The target is a C1q domain-containing protein from Alteribacter, and the sequence shown may be one domain of it.

Target sequence: MGILMMPVYGSMTSTPNLEVDVDTDDNVDFTVEGPAQGVVLNTADDSITIETQGVYTVTFSTVALIFNNAESTDLTFNISINGSSVTLSQVRSSPFGEDSPEDSIRTTISRVDHFFLNEGDVIRVLCTSATDNAFYVNASLTVTKVGF

Starting binder, a 73-residue minibinder: NNPFAHLSEPAQRKARRRERRIARLVRKAQRARKAQLRLMAQPGPSGATRRRARRNSHFYLFNLRVLRAERAQ

Predicted starting complex, target first:
């Protein structure tokens, strides 16, 4: 007799192709729900809520668009669990130097992590550092339960 | 006076965040234009000065587009 295990997954994205301004300590603004089973998606709260405990793969990706018009540049994100950033989940774009000849740069930054998550855990993506010249485009957050 | 009183608490928080972002984008656009005008008023700009003026102009126009697109959402 086999055991039938229902897949548990969910995803959200920012508005397609919209360049989004963000401040330090803001959450990424997820406006589009993807397919979901066994988690709760909430675009009003920019969150995915976990319904069953276990090991999850959590994937975040975005394009970082940074203009070369300031002395410093930085765009940094971390996974947030229940409002607290996960220090070891950082993704960052900090193009070097304002003497670079480019007017702006677009780079894709991404991170994949495994976390043990509990029922009721609320997953967001937190901007932990942003200079005034930084935007994100096409942000995507996905969770998939892969273990117990 | 709370213009978002009809929304749920999470939706109110998101709406207020959007308004702060719009206000921030307006300030960024105003600062970029002021900086551009100051650079244009200086005598004989160097190549680096010209590159900065071009970057500021591009940034200013981009911020205005972003501001308008986000308000329309």
């Amino acid at each position: 007799m086999g055991i039938l295990m229902m897949p548990v997954y969910g995803s959200m994205t920012s508005t397609p192709n919209l360049e989004v301004d963000v401040d330090t300590d803001d959450n990424v603004d997820f406006t589009v729900e993807g397919p979901a089973q066994g988690v709760v998606l909430n675009t009003a709260d920019d969150s995915i809520t976990i319904e069953t405990q276990g090991v999850y793969t959590v994937t975040f990706s975005t394009v970082a668009l940074i203009f070369n018009n300031a002395e410093s540049t930085d765009l940094t994100f971390n996974i947030s669990i229940n409002g607290s950033s996960v220090t070891l989940s950082q993704v960052r774009s900090s193009p070097f130097g304002e003497d670079s000849p480019e007017d702006s740069i677009r780079t894709t930054i991404s991170r994949v992590d495994h976390f043990f998550l509990n029922e009721g855990d609320v997953i967001r993506v937190l901007c932990t550092s942003a200079t005034d010249n930084a935007f994100y485009v096409n942000a995507s957050l996905t969770v998939t339960k892969v273990g117990f | 006076n709370n213009p978002f009183a009809h929304l749920s608490e999470p939706a109110q928080r998101k709406a207020r965040r959007r308004e702060r972002r719009i206000a921030r984008l307006v300030r960024k656009a105003q600062r970029a234009r002021k900086a551009q005008l100051r650079l244009m008023a200086q005598p004989g700009p160097s190549g680096a000065t010209r590159r900065r003026a071009r970057r500021n102009s591009h940034f200013y126009l981009f911020n205005l587009r972003v501001l308008r697109a986000e308000r329309a959402q």

Every structure and every binding outcome described here is computed, inferred from a modelled interface and not measured in a laboratory.

Round 1 makes three edits to the starting design, which is the first baseline: K14->N and R17->Y on the binder's helix 1, and F59->Q on helix 2. In the baseline, K14 forms salt bridges with the target's D29 and D46, hydrogen-bonds to the backbone of T43 and rests on A44. R17 pairs with D46, lies against D26 and hydrogen-bonds to the backbone of N27. F59 sits against the target's F67 and F135. As for K14->N, R17->Y and F59->Q, the binder is predicted to end up binding worse, so the baseline stands. The variant has no reliably modelled pose. A likely reason is that two positive charges facing acidic residues are gone.

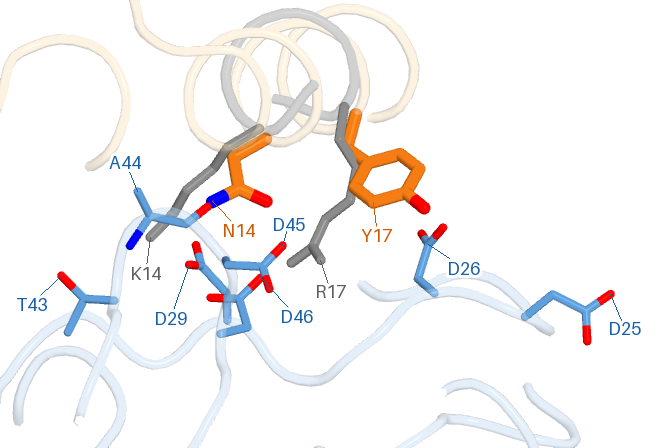
K14->N and R17->Y, with the old side chains in gray, the new ones in orange and target residues including D26, D29 and D46 in blue; the variant is laid onto the earlier pose. Only one of the repeated predictions is pictured each time, with dashes for its possible hydrogen bonds; the discussion ignores those that don't recur across predictions.

Round 2 tries K28->R on helix 1, R52->E on helix 2 and Q73->Y in the loop at the binder's C-terminus. K28 lies against the target's D132 and hydrogen-bonds to its backbone, while R52 and Q73 have no steady contact with the target. In terms of binding the target, this trio presumably makes the binder inferior to the running best, and none of it is kept. The new contacts can't be read with confidence. K28->R preserves the positive charge, so loss of charge there can't be the explanation; the negative charge brought in by R52->E may suit an acidic target surface poorly.

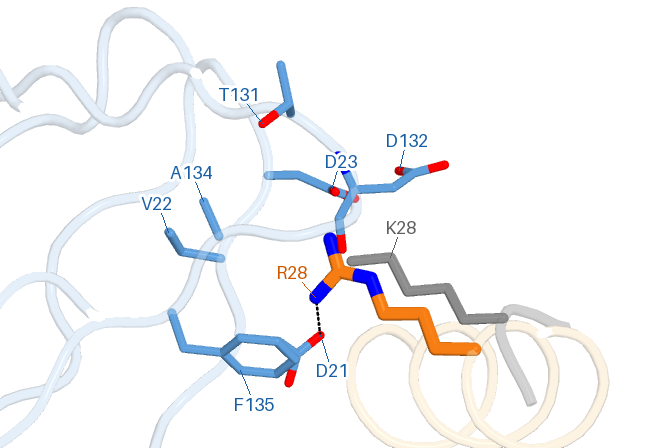
K28->R beside target residues including D21, D23 and D132.

Round 3 pairs K14->R with L25->T, both on helix 1. K14 has the salt bridges to D29 and D46 described above, and L25 rests against the target's D21. Next to the running best, the K14->R, L25->T variant is predicted to bind the target worse, and the baseline is unchanged. No dependable pose shows what replaces the old contacts. Since arginine keeps the charge at 14, the smaller, more polar threonine at 25 may be part of the problem, though the pair can't be separated.

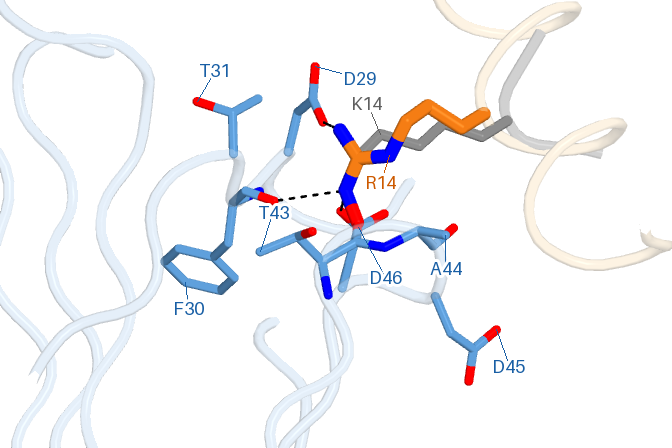
K14->R beside target residues including D29, A44 and D46.

Round 4 changes two helix 1 neighbors, R24->F and L25->H. R24 forms salt bridges with the target's D21 and D23 and lies against both; L25 also leans on D21. The model estimates that R24->F with L25->H diminishes binding, and the starting design remains the baseline. The variant's own contacts are unresolved. The likely cost is the charge at 24, because phenylalanine can't pair with the two aspartates.

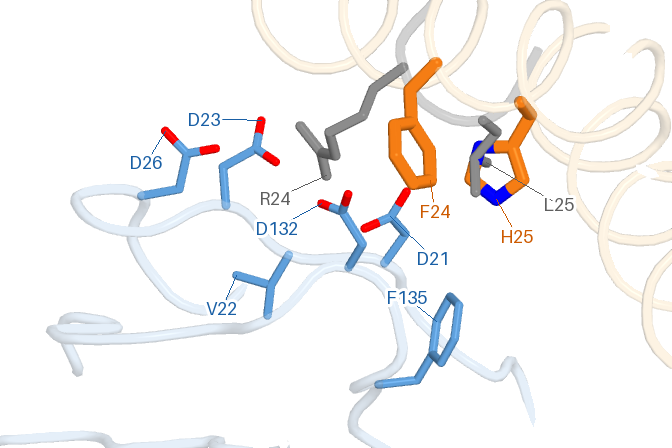
R24->F and L25->H near target residues including D21, D23 and D132.

Round 5 combines K28->V on helix 1 with V66->R on helix 2. K28 is the residue that contacts D132, and V66 has no steady target contact. The affinity of the K28->V, V66->R variant probably sinks below the running best, so neither edit is carried forward. The modelled pose is too uncertain to give new contacts. Valine is uncharged and shorter than lysine, which plausibly weakens the approach to D132, but V66->R may contribute too.

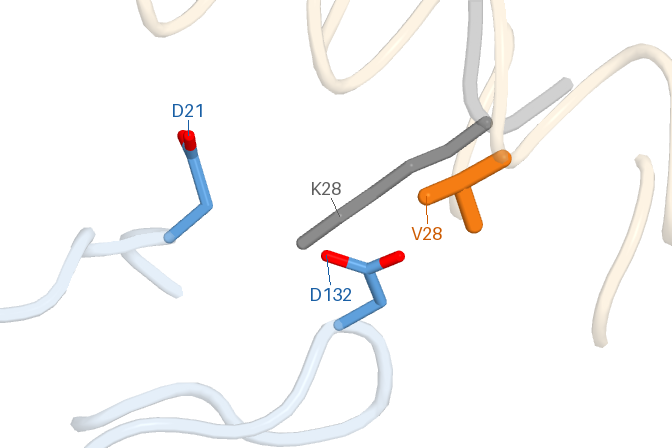
K28->V beside the target's D21 and D132.

Round 6 brings R17->T and L25->N on helix 1 together with F62->K on helix 2. R17 has its salt bridge to D46 and its contacts at D26 and N27, L25 rests on D21, and F62 makes no steady contact in this baseline. Entry for the R17->T, L25->N, F62->K variant. Predicted verdict: impaired binder. The baseline holds. Its contacts aren't settled in the model. Replacing R17 with a short, neutral threonine probably gives up the pairing with D46, while the shares of the other two edits stay unknown.

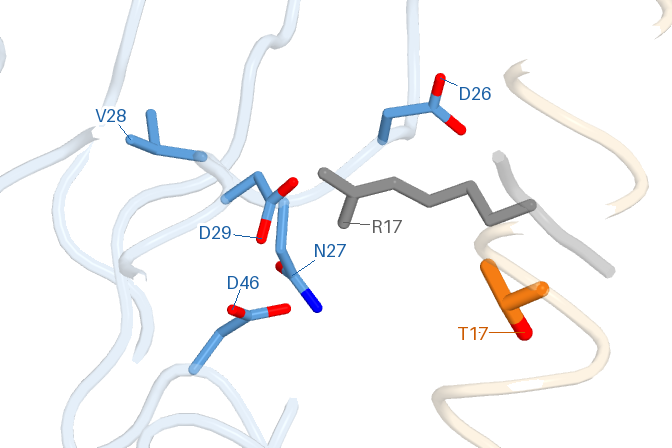
R17->T beside target residues including D26, N27, D29 and D46.

Round 7 edits two helix 1 residues, K14->Q and R24->I. Between them, the old side chains reach four target aspartates: D29 and D46 from K14, D21 and D23 from R24. As for K14->Q with R24->I, the binder is expected to end up binding worse, and both are dropped. The pose can't be trusted in detail. Both replacements are neutral, so the likely loss is in charge pairing.

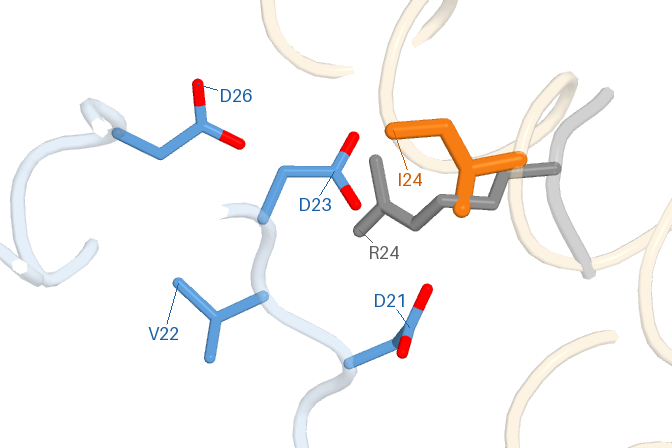
R24->I beside the target's D21, V22, D23 and D26, with the variant laid onto the earlier pose.

Round 8 makes F62->Y and E70->T, both on helix 2. Neither F62 nor E70 has a steady contact with the target in this baseline. In terms of binding the target, the pair presumably leaves the binder on par with the running best, and the baseline is kept. The variant's contacts are uncertain and don't explain the result, though tyrosine does retain phenylalanine's aromatic ring.

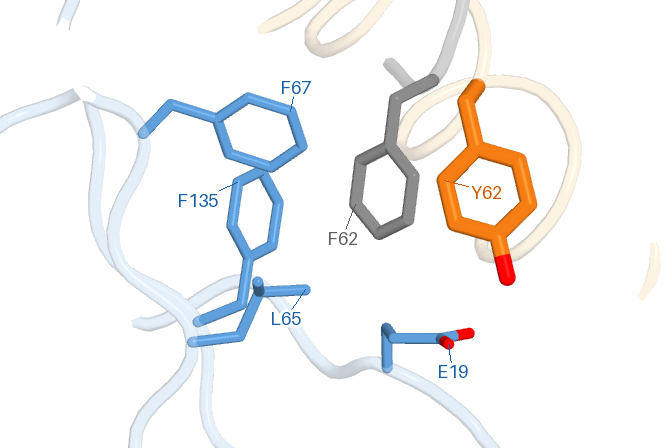
F62->Y near the target's E19, L65, F67 and F135, with the variant laid onto the earlier pose.

Round 9 joins R24->M on helix 1 to A69->L near the end of helix 2. R24 pairs with D21 and D23; A69 touches nothing on the target steadily. Next to the running best, the R24->M, A69->L variant is predicted to bind the target worse, so the starting design still serves as the baseline. No firm pose is available. Methionine is long but uncharged, which suggests that length alone doesn't replace arginine's charge at 24.

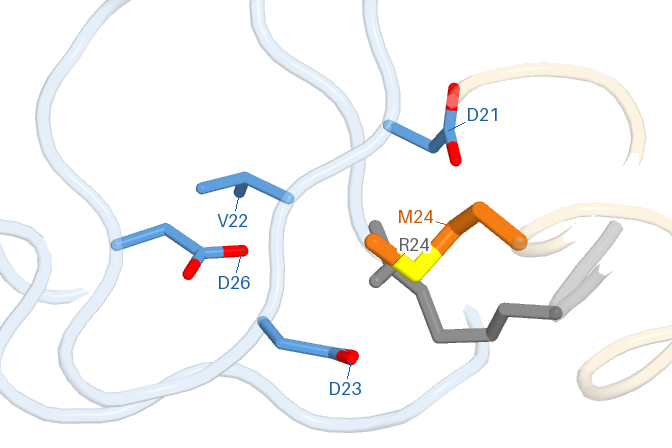
R24->M beside the target's D21, V22, D23 and D26.

Round 10 enlarges two helix 2 side chains, F59->W and V66->F. F59 sits against the target's F67 and F135, and V66 has no steady contact. The model estimates that F59->W with V66->F doesn't change binding, and neither edit is adopted. The new contacts remain unclear. Tryptophan is still a large aromatic, which may be why it's tolerated opposite the target's phenylalanines.

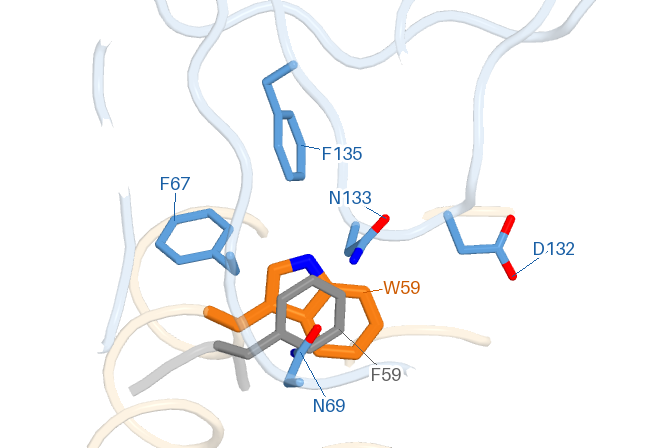
F59->W near target residues including F67, N69 and F135.

Round 11 replaces two neighboring arginines on helix 1 with R17->I and R18->L. R17 has the salt bridge to D46, and R18 has no steady target contact. The affinity of the R17->I, R18->L variant probably sinks below the running best, and the baseline doesn't move. Its pose is poorly defined. Two positive charges disappear from a binder facing many acidic residues, a likely though not isolated cause.

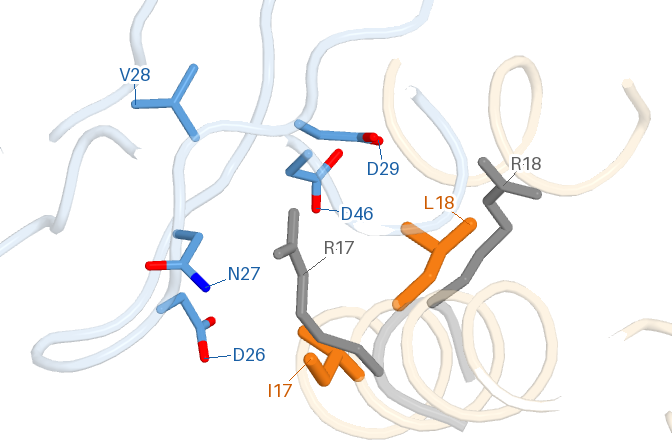
R17->I and R18->L near target residues including D26, D29 and D46, with the variant laid onto the earlier pose.

Round 12 pairs R33->L on helix 1 with A69->F on helix 2. Neither original residue has a steady contact with the target. Entry for the R33->L, A69->F variant. Predicted verdict: improved binder, by a large margin. Both edits enter the new baseline. L33 still makes no steady contact, but F69 now rests on the target's L18. Elsewhere, R24 gains a salt bridge with D132 and a hydrogen bond to the backbone of V22, and R55 gains one to the backbone of P101, while R21 loses its hydrogen bond to the backbone of D21. The nonpolar match between F69 and L18 may help, but the two edits aren't separated.

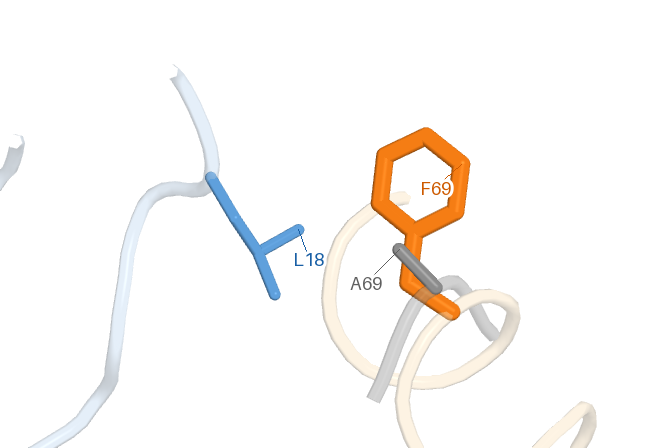
A69->F beside the target's L18.

Round 13 edits helix 2 of this new baseline with N56->Q and F62->Y. N56 only grazes the target's N69. F62, in the current pose, sits against the target's E19, L65, F67 and F135. As for N56->Q with F62->Y, the binder is predicted to end up binding about as well as before, so the baseline keeps N56 and F62. Q56 now hydrogen-bonds to the backbone of N69; Y62 keeps F62's contacts and adds hydrogen bonds to E19 and R106; V66 touches F135. These additions don't translate into a predicted gain, and the contacts don't say why.

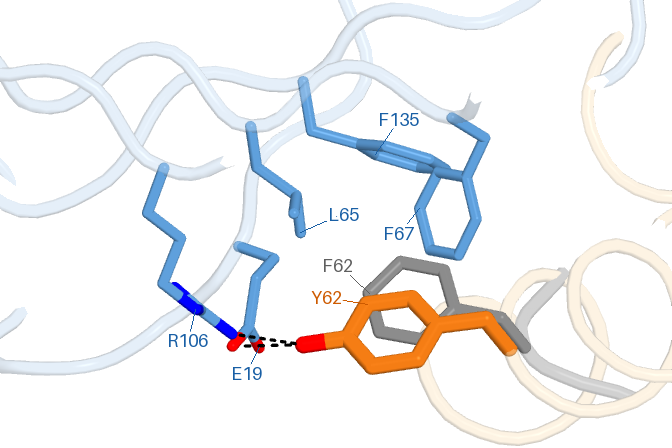
F62->Y beside the target's E19, L65, F67, R106 and F135.

Round 14 puts aromatics at two adjacent helix 2 positions, N56->F and S57->Y. N56 has its slight contact with N69, and S57 has none that is steady. In terms of binding the target, the pair presumably makes the binder superior to the running best, and both edits join the baseline. F56 now lies firmly against N69, while Y57 still has no steady target contact. The larger surface of phenylalanine at 56 is a plausible reason, with any part played by Y57 unresolved.

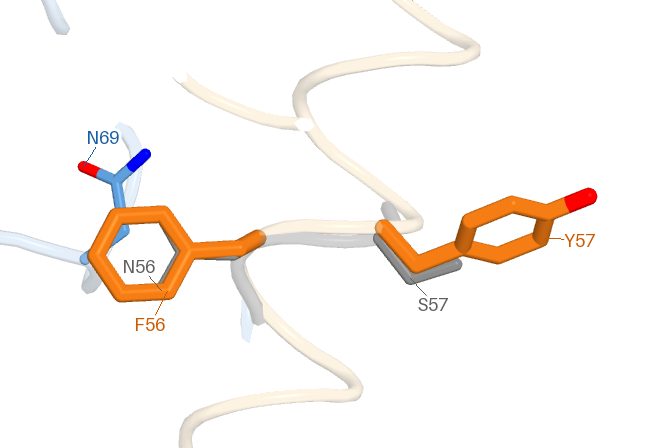
N56->F and S57->Y near the target's N69.

Round 15 makes P10->F and K14->N on helix 1 and F56->I on helix 2. P10 rests on the target's D45. K14 pairs with D29 and D46 and hydrogen-bonds to the backbones of F30 and T43, and F56 covers N69. Next to the running best, the P10->F, K14->N, F56->I variant is predicted to bind the target far worse, and all three edits are discarded. The binder takes up a different pose in which F10 and N14 have no steady contact and I56 meets F67 and N133. Losing the charge at 14 is a likely contributor, but not one the trio isolates.

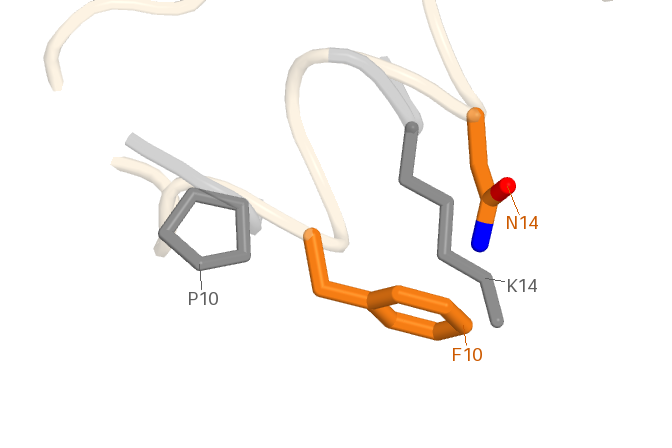
P10->F and K14->N, with the old binder laid onto the new pose and no target residue close enough to be drawn.

Round 16 combines A11->D on helix 1 with F59->A on helix 2. A11 lightly touches the target's A44. F59 now sits against F67, N69, N133 and F135. The model estimates that A11->D with F59->A strongly diminishes binding, and the baseline keeps both original residues. There's no pose firm enough to describe. Alanine gives up most of phenylalanine's nonpolar bulk, a probable cost, while the added negative charge at 11 may also hurt.

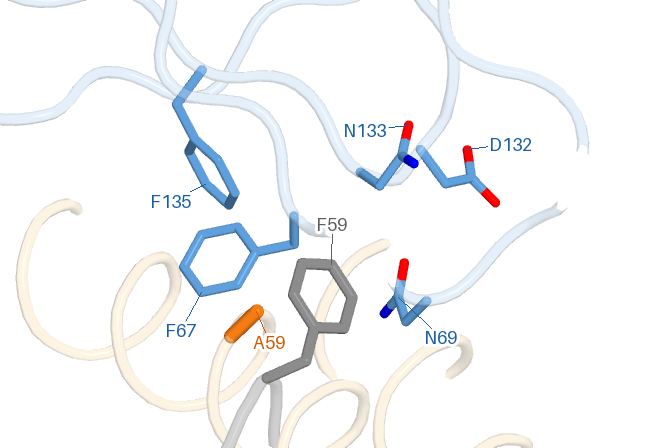
F59->A near target residues including F67, N69, N133 and F135, with the variant laid onto the earlier pose.

Round 17 tries H58->R and N63->V on helix 2. H58 hydrogen-bonds to the target's D103, and N63 makes a marginal contact with F135. The affinity of the H58->R, N63->V variant probably stays level with the running best, so neither edit is carried forward here. R58 forms a salt bridge with D103, and V63 touches F135 as lightly as N63 did. R17 and R24 gain contacts around D26, N27 and D29, while K14 loses its packing against D46. That loss may offset some of the gains, but the contacts don't settle it.

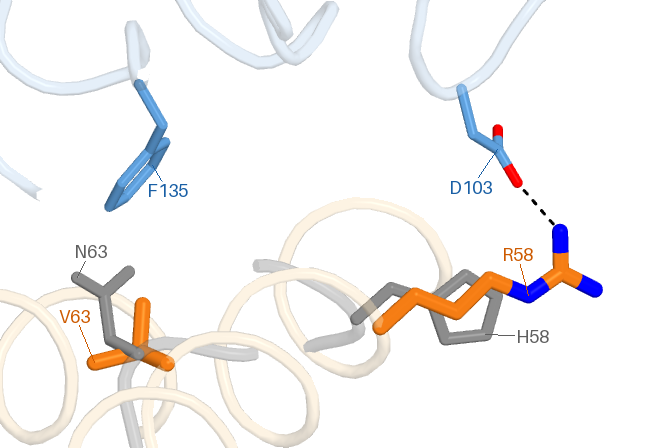
H58->R and N63->V near the target's D103 and F135.

Round 18 returns to H58->R, now with Q36->Y on helix 1 and F69->A on helix 2, which restores the starting residue at 69. Q36 has no steady target contact, H58 hydrogen-bonds to D103, and F69 rests on L18. Entry for the Q36->Y, H58->R, F69->A variant. Predicted verdict: improved binder. All three edits enter the baseline. R58 forms a salt bridge with D103, R55 now lies against D103 as well, A69 only skims L18, and Y36 stays without steady contact. Opposite charges at 58 and D103 may help, but the same salt bridge brings no gain in round 17, so it can't be the whole explanation.

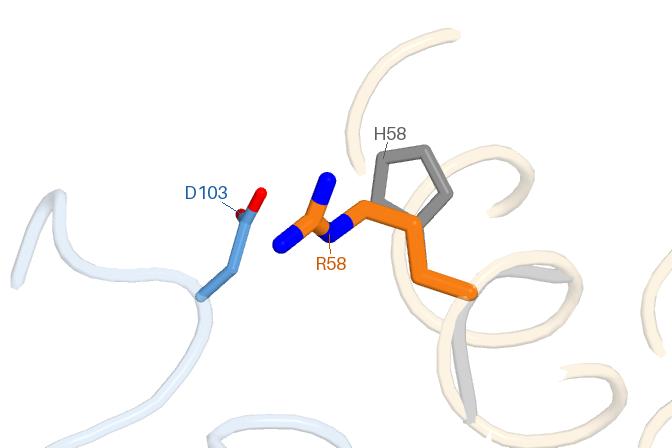
H58->R beside the target's D103.

Round 19 changes two helix 2 aromatics, F56->Q and F62->Y. F56 covers N69, and F62 sits against E19, L65, F67 and F135. As for F56->Q with F62->Y, the binder is predicted to end up binding far worse, and the baseline keeps both phenylalanines. The new contacts can't be assigned. Glutamine's loss of aromatic bulk at 56 is the likelier cause, since F62->Y appears in two earlier rounds that come out level, though on different baselines.

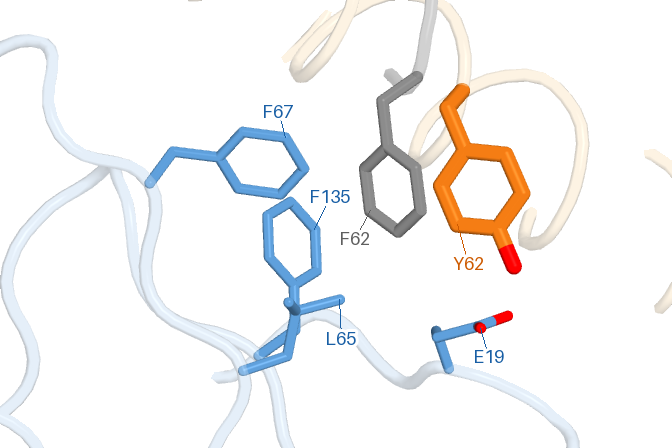
F62->Y near the target's E19, L65, F67 and F135, with the variant laid onto the earlier pose.

The overall best is therefore the round 18 design, predicted to bind far better than the start. It differs from the start by R33->L, Q36->Y, N56->F, S57->Y and H58->R.

Final binder: NNPFAHLSEPAQRKARRRERRIARLVRKAQRALKAYLRLMAQPGPSGATRRRARRFYRFYLFNLRVLRAERAQ

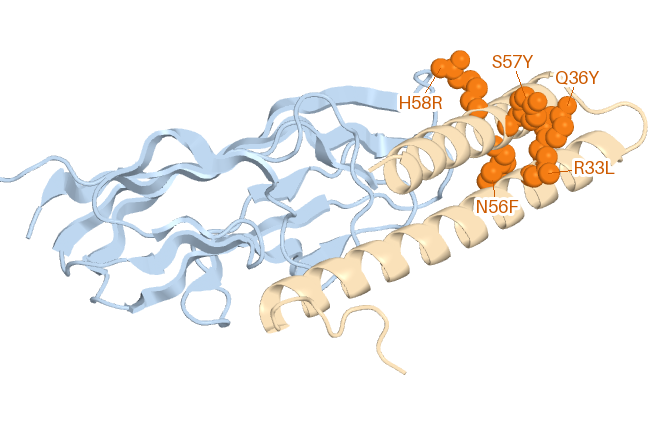
The whole final complex, with the target in pale blue, the binder in pale orange and the side chains that differ from the start as orange spheres.

What the predictions favor for this target is a binder with two distinct faces. Helix 1 supplies positive charge to an acidic surface. K14, R17 and R24 reach the target's D21, D23, D26, D29, D46 and D132, and every round that neutralizes one of them comes out worse, although always alongside other edits. K28 adds contacts at D21 and D132; both replacements tried there fall in losing sets, including arginine, so charge alone may not be enough. L25 seems best left nonpolar, as threonine, histidine and asparagine all appear in weaker variants.

Helix 2 supplies aromatic surface, with positive charge beside it. F59 and F62 sit against the target's F67 and F135. At 59, tryptophan holds level, while glutamine and alanine appear in losing sets. At 62, tyrosine holds level twice and lysine falls in a losing set. Position 56 favors phenylalanine against N69, while R54, R55 and R58 all pair with D103. A large side chain at 69 looks dispensable in the later design, since alanine returns there in an improved variant.

The predictions advise against removing helix 1's positive charges, shrinking the aromatics at 56 and 59, or adding negative charge facing the acidic surface. That last caution rests on A11->D and R52->E, neither tested alone. The gains seen with L33, Y36 and Y57, which make no steady target contact, remain unexplained by the interface.